# Fitting a nanobody to a response regulator

How do you grip a surface where greasy side chains lie among charged ones? A binder has to cover the hydrocarbon while keeping the neighbouring acids and bases solvated or paired. That was the problem posed by this site on a two-component system response regulator from Micrococcales, possibly a single domain of the protein.

The target sequence: MADREVELTAREFALLEAFVEHPEQVLSREQLLGMVWDMDFDPGSNVVDVFVRSLRSKIGSERIVTVRGVGYRLRG

The starting nanobody: DVQLVESGGGLVQPGGSLRLSCAASESISGVRFMAWYRQGPGEQRELVAVIFDPPRAVYADSVKGRFTISRDNAKNMVYLLMSNLRPEDTAVYYCNRRNAPPWGQGTQVTVSS

The two are predicted to dock like this:
């Protein structure tokens, strides 16, 4: 296994896929819930934040930017 | 605009190997990530692998352990080494730096006995 390979869960991969499809765009928590969790309302949980933190730890924290009050963005 | 040219596809038997290449018309030094996608007959284009700079590689579950993505910034190339190929890997493979148009013509991979 190459030293550079990163293992993602299915949900983490779906989150990365959402970001890769929208490089340099700020995606809100609501948008990410719809795209990755197929939710049409916010259940009041921090599930998006939890998975973003997990993804950051695996691909490098600098690659996903938090935009306060708005959402998250993948650096392109 | 950056032009992306995929090559290296072909017809192989199950269990075979191929190396796909993606040539970029401009420098990819400093491009934070590059990706391979594939689109099978009648299917939507799906993400196969991502390579970041500095290098970290991420793979779809369907290809983990069989495919290896890499990049050579000096040559402006991205590669996908495919091993232990299966019929379900049959698709047109595309590379892209931004997951947005324009897309190249892609390179056909056909895995058939």
């Amino acid at each position: 296994m190459a030293d550079r390979e990163v293992e993602l869960t299915a949900r983490e991969f779906a989150l990365l896929e959402a970001f890769v499809e929208h490089p340099e765009q700020v995606l809100s928590r609501e948008q990410l819930l719809g795209m990755v969790w197929d939710m049409d309302f916010d259940p009041g949980s921090n599930v998006v934040d939890v998975f973003v933190r997990s993804l950051r730890s695996k691909i490098g924290s600098e690659r996903i930017v938090t935009v306060r009050g708005v959402g998250y963005r993948l650096r392109g | 605009d950056v032009q992306l040219v995929e090559s290296g596809g072909g017809l192989v038997q199950p269990g075979g190997s191929l190396r796909l290449s993606c040539a970029a018309s401009e420098s990819i030094s400093g491009v934070r990530f590059m990706a391979w996608y594939r689109q099978g007959p009648g299917e939507q284009r799906e993400l196969v692998a991502v390579i970041f700079d500095p290098p970290r590689a991420v793979y779809a579950d369907s290809v983990k352990g069989r495919f290896t993505i890499s990049r050579d910034n000096a040559k402006n190339m991205v590669y996908l080494l495919m091993s232990n190929l299966r019929p379900e890997d049959t698709a047109v493979y595309y590379c892209n730096r931004r997951n947005a148009p324009p897309w190249g013509q892609g390179t056909q991979v056909t895995v058939s006995s």

Nothing was measured experimentally; all structures and binding effects were computational predictions. Numbering runs sequentially along each chain, without an antibody scheme.

At the outset, the binder's CDR2 hydrogen-bonded to the target's N-terminal backbone and covered helical residues including Phe13, Leu16 and Ile59. CDR1 met the target's C-terminus, and CDR3 lay around target Val20. Each mutant was built on the current lead, the best design up to that point.

## D53N/P54E

The predicted change in binding for D53N/P54E was essentially nil. Both CDR2 residues had made backbone hydrogen bonds with target Arg63. Asn53 still hydrogen-bonded there, and Glu54 formed a salt bridge with it but sat near target Glu62. Attraction and repulsion may have cancelled, and the lead stayed.

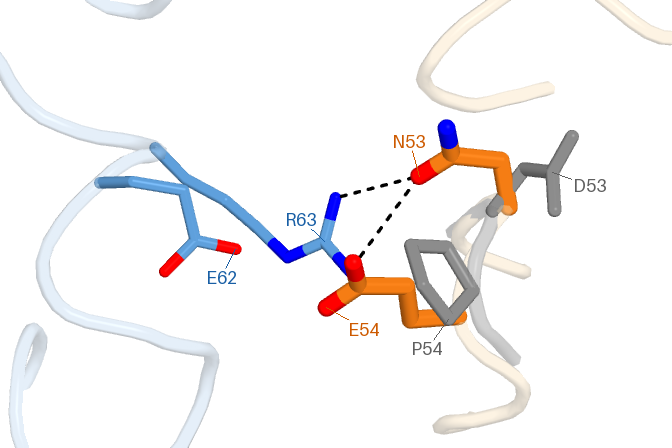
D53N/P54E beside target Glu62 and Arg63, with old side chains gray, new ones orange and target residues blue. Each close-up shows one of several predicted models, with close polar atoms joined by dashes; some don't hold up in repeat predictions, and the text doesn't count them.

## R32P/P55G

The computed effect of R32P/P55G was neutral, so neither substitution was kept. In CDR1, proline removed a positive charge near target Arg75 and gained a backbone hydrogen bond with target Arg63, but gave up the Arg75 packing. CDR2 position 55 only grazed the target either way.

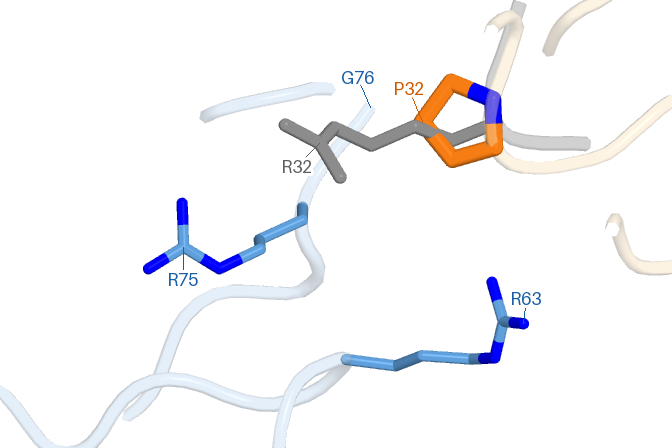
R32P with target Arg63, Arg75 and Gly76.

## R97G

With R97G, the modelled hold on the target was firmer, and this mutant became the current lead. Arg97 in CDR3 had no lasting contact, and glycine merely brushed target Pro23. However, framework Leu47 gained a backbone hydrogen bond with target Glu17 and packing against Val20. Removing the bulky cation perhaps let the binder settle closer.

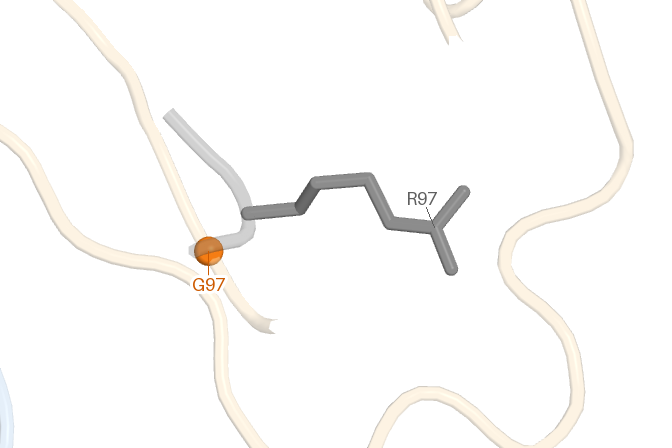
R97G, with no target residue near enough to draw.

## F52V/P54A

Next came F52V/P54A, predicted to reduce binding sharply. Phe52 in CDR2 had spanned target Ile59 and Arg63, whereas valine reached only Arg63. Ala54 also lost proline's backbone hydrogen bond with that arginine. Lost hydrophobic cover was a plausible cause, though the pair was not separated.

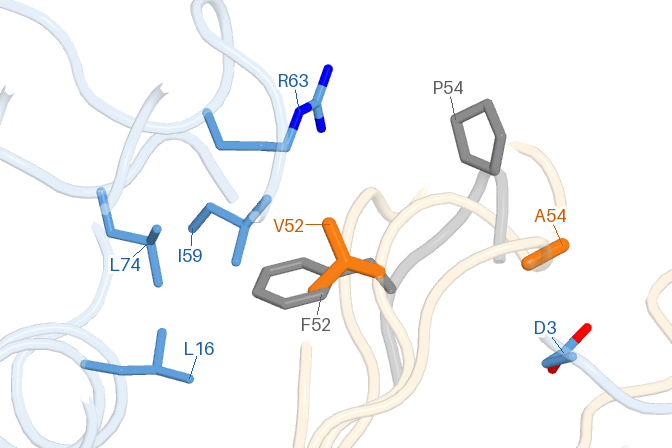
F52V/P54A with target Asp3, Leu16, Ile59, Arg63 and Leu74.

## R32T/V58W

For R32T/V58W, the predicted change was a large decrease, and the mutant could not be placed reliably on the target. In the current lead, Arg32 paired with target Glu62 and held the C-terminus, while CDR2's Val58 nestled against target Leu8, Phe13 and Leu16. Tryptophan may have been too large, but either substitution could have contributed.

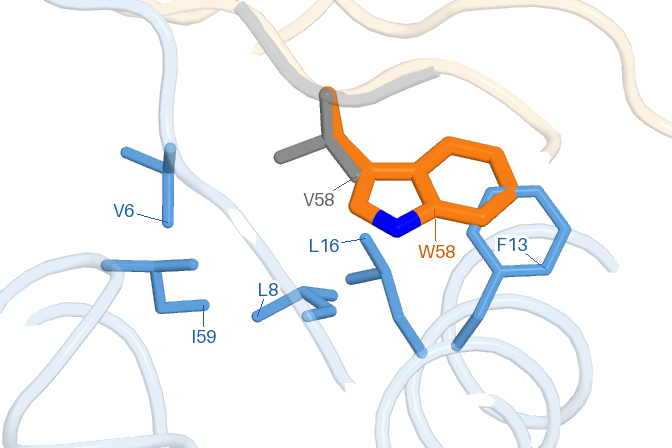
V58W laid onto the earlier design's pose, with target Val6, Leu8, Phe13, Leu16 and Ile59.

## R32P/A57T

The expected effect of R32P/A57T was a reduction in binding. Pro32 still touched target Gly76 but lost the hydrogen bonds there, the Glu62 salt bridge and the Arg75 packing. Thr57 in CDR2 preserved alanine's backbone bonds to target Arg4 and Val6. Proline had been tolerated earlier, so the cost may have depended on the new lead or on threonine.

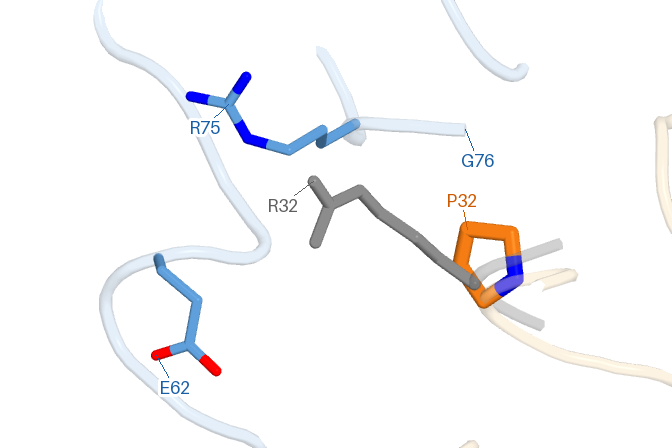
R32P with target Glu62, Arg75 and Gly76.

## F33L/R56Y

Judged against the current lead, F33L/R56Y had a far looser predicted hold. Phe33 in CDR1 had bridged target Val20, Leu74 and Gly76; leucine retained only Leu74. In CDR2, Tyr56 kept arginine's contact with target Val6, added Arg4 and Ile59, and hydrogen-bonded to the Ile59 backbone. Those gains apparently could not offset the losses, which included binder Pro54's bond with target Arg63.

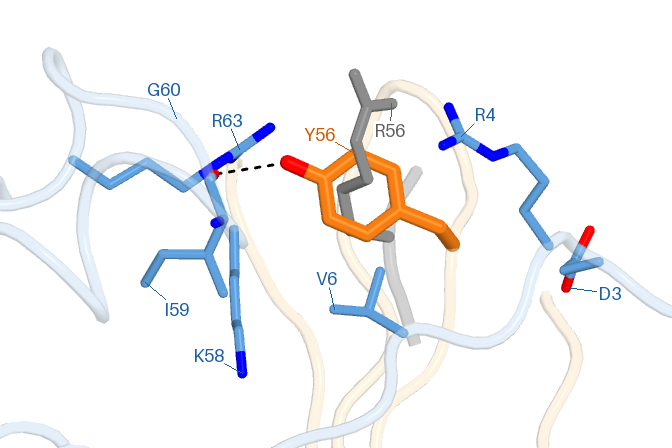
R56Y among target residues including Arg4, Val6, Ile59 and Arg63.

## R32K/R56Q

We turn to R32K/R56Q, which was predicted to enhance binding and became the current lead. Lys32 lost the salt bridge to target Glu62 but kept the Arg75 and Gly76 packing and the backbone pairing with Gly76. Gln56 still lay against target Val6, without placing a positive charge near Arg63. Both substitutions eased like-charge encounters, a possible explanation, though neither was tested alone.

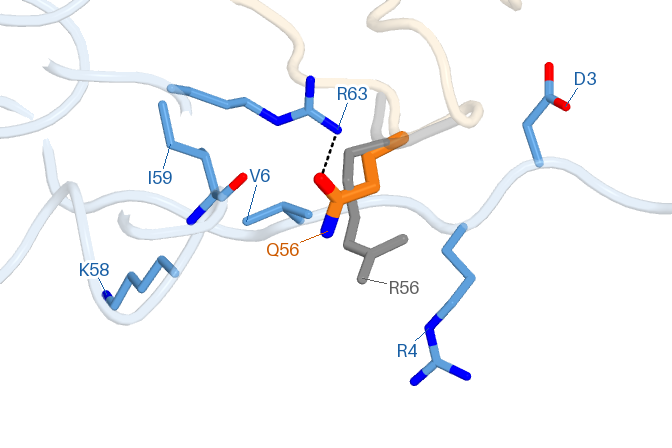
R56Q among target residues including Val6, Lys58, Ile59 and Arg63.

## G30I/F52T

The computed change for G30I/F52T was a steep decrease in binding. CDR1 position 30 only skimmed target Gly76, before and after. Thr52, like valine earlier, kept target Arg63 but lost Ile59. Binder Phe33 picked up both residues while leaving Gly76, and Lys32 lost its backbone pairing. This again suggested that position 52 needed a large hydrophobic side chain.

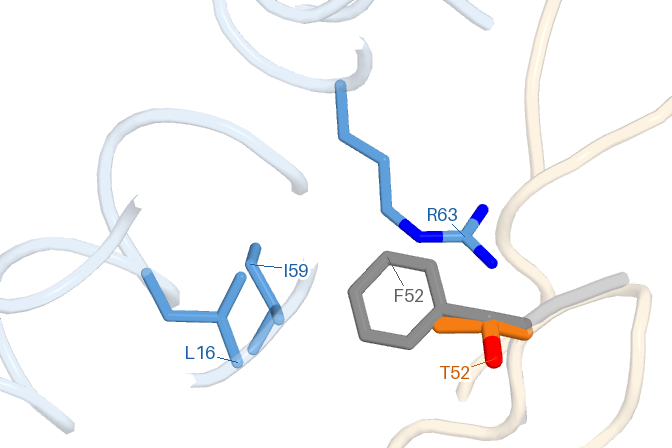
F52T with target Leu16, Ile59 and Arg63.

## A35Q

The effect of A35Q on predicted binding was a reduction. Alanine and glutamine alike made only glancing contact with target Val20 from the end of CDR1. Binder Arg98 gained a salt bridge to target Glu24, but Lys32 and Leu47 lost their backbone bonds with target Gly76 and Glu17, respectively. The longer side chain may have nudged the binder out of position.

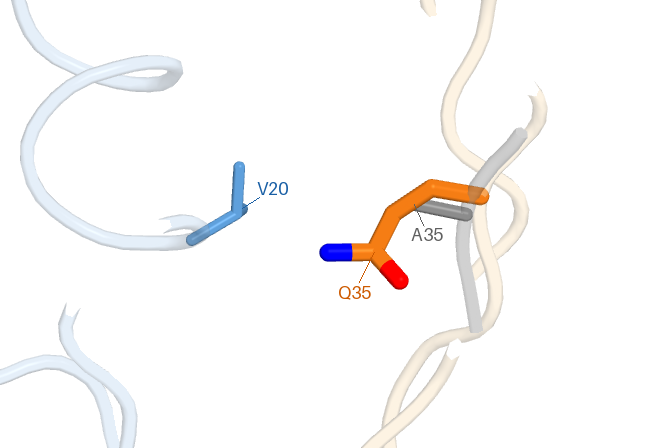
A35Q beside target Val20.

## V58R

The V58R mutant's modelled hold was much looser than the current lead's. Arginine hydrogen-bonded to the backbone of target Val6 and Lys58 and still touched Leu8 and Leu16, but lost valine's contact with Phe13. Binder Gln56 also left target Val6. This hydrophobic patch probably suited a compact, nonpolar side chain better than a long cation.

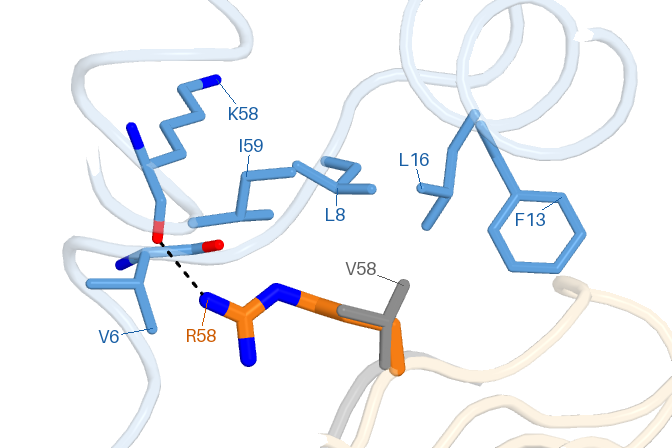
V58R among target Val6, Leu8, Phe13, Leu16, Lys58 and Ile59.

## P54F

Then came P54F, predicted to do little to binding, which left the lead unchanged. The ring scarcely met target Arg63, and proline's backbone bond with it disappeared. Binder Asp53 exchanged its own backbone bond for a salt bridge to Arg63, and Pro55 paired with the target Arg4 backbone, perhaps compensating.

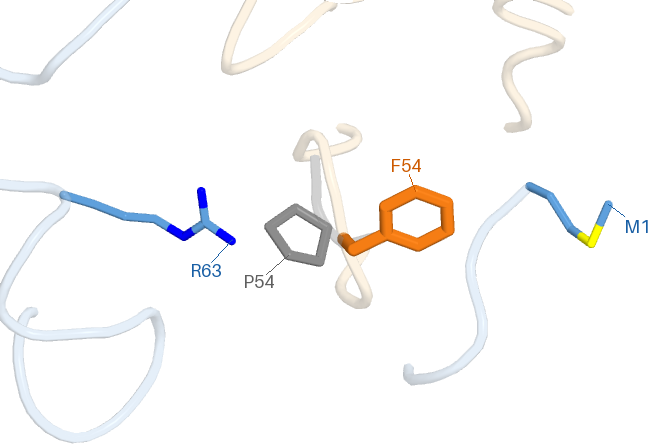
P54F with target Met1 and Arg63.

## V31A

The predicted change for V31A was negligible, and it was not carried forward. Valine in CDR1 had only brushed target Gly76, and alanine made no persistent contact, so there was presumably little to lose.

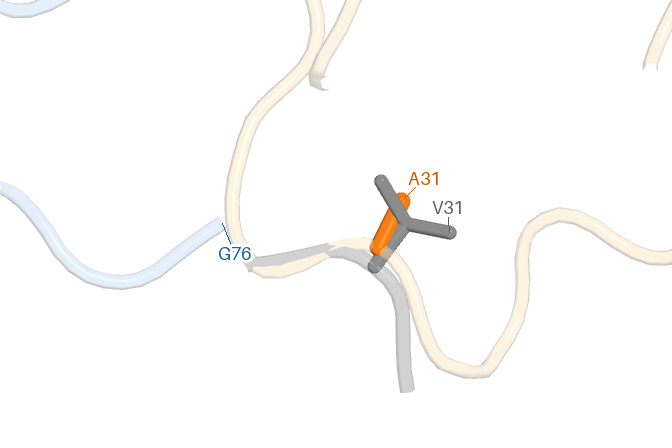
V31A near target Gly76.

## P54N/P55E

The computed effect of P54N/P55E was an improvement, making it the current lead. Where Pro54 had bonded only with target Arg63, Asn54 hydrogen-bonded to Arg63 and made a backbone bond with Arg4. Position 55 shifted its packing from target Asp3 to Arg4. Binder Asp53 gained the Arg63 salt bridge, as it had in the neutral P54F mutant, so that alone seemed insufficient. A polar loop engaging both arginines was a likelier explanation.

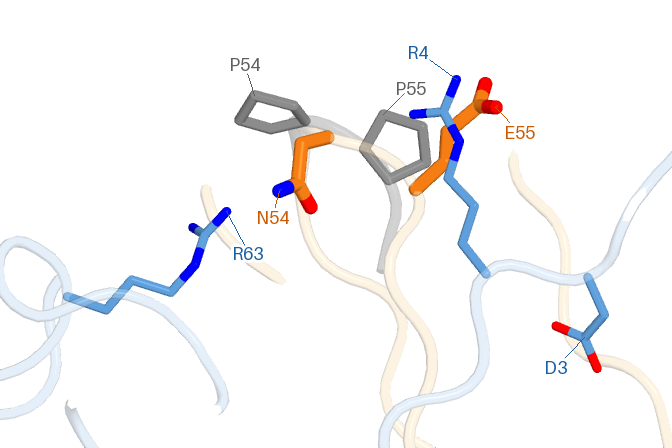
P54N/P55E with target Asp3, Arg4 and Arg63.

## Y59N/R98I

Judged against the current lead, Y59N/R98I had a looser predicted hold. In CDR2, Asn59 replaced tyrosine's packing against target Glu5 with a hydrogen bond. In CDR3, Ile98 lost arginine's contact with target Gly76. Binder Lys32 and framework Tyr37 also lost bonds to the backbone of target Gly76 and Val20, respectively, so the weakening may have been spread across the interface.

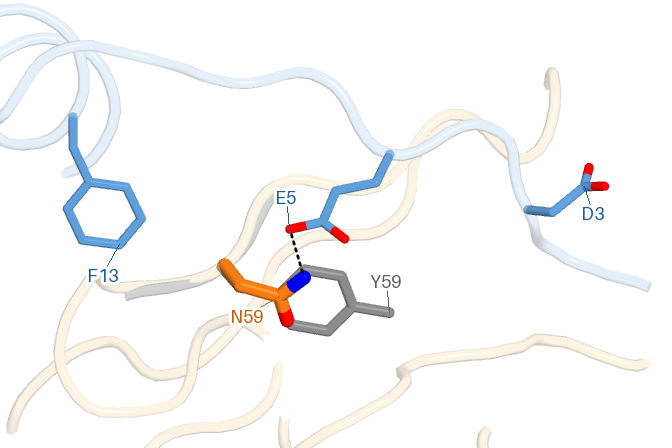
Y59N with target Asp3, Glu5 and Phe13.

## E55G/Q56K

We looked at E55G/Q56K, and the predicted call was no appreciable change, so the lead stood. Gly55 lost most of glutamate's contact with target Arg4, while Lys56 rested on target Val6 as glutamine had. Binder Phe33 and Tyr37 gained packing against target Pro23 and Val20, respectively. Evidently a positive charge at position 56 could be tolerated.

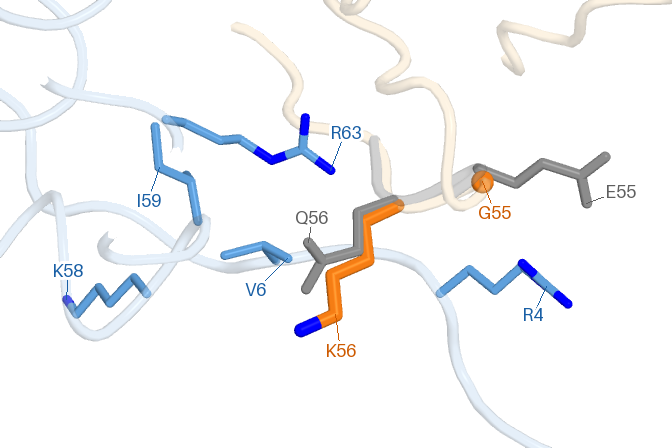
E55G/Q56K among target residues including Arg4, Val6 and Arg63.

## What this target wants

The best design combined R97G, R32K/R56Q and P54N/P55E. Its predicted binding was far better than the starting nanobody's, and its interface was modelled with confidence.

Its sequence: DVQLVESGGGLVQPGGSLRLSCAASESISGVKFMAWYRQGPGEQRELVAVIFDNEQAVYADSVKGRFTISRDNAKNMVYLLMSNLRPEDTAVYYCNGRNAPPWGQGTQVTVSS

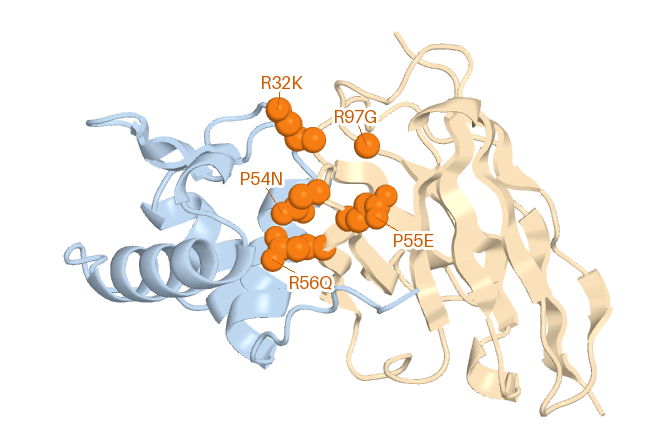
The final complex, with the target pale blue, the binder pale orange and side chains that differ from the start as orange spheres.

The predictions favored a hydrophobic centre, with compact binder Val58 against target Leu8, Phe13 and Leu16. They also favored aromatic rings, with binder Phe52 over target Ile59 and Phe33 across target Val20, Leu74 and Gly76, although those positions were only changed in double mutants. Framework Tyr37 and Leu47 supported this centre around target Val20.

At the rim, they favored polar side chains and backbone pairing. Binder Asp53 and Asn54 engaged target Arg63, Ala57 paired with target Arg4 and Val6, and Lys32 held target Gly76. Glutamine or lysine served at binder position 56, and small residues suited positions 35 and 97.

The predictions argued against bulk or charge at binder position 58, against shrinking the phenylalanines, and against stripping Tyr59 and Arg98 together. Above all, they warned against trading established packing and backbone bonds for a new polar contact.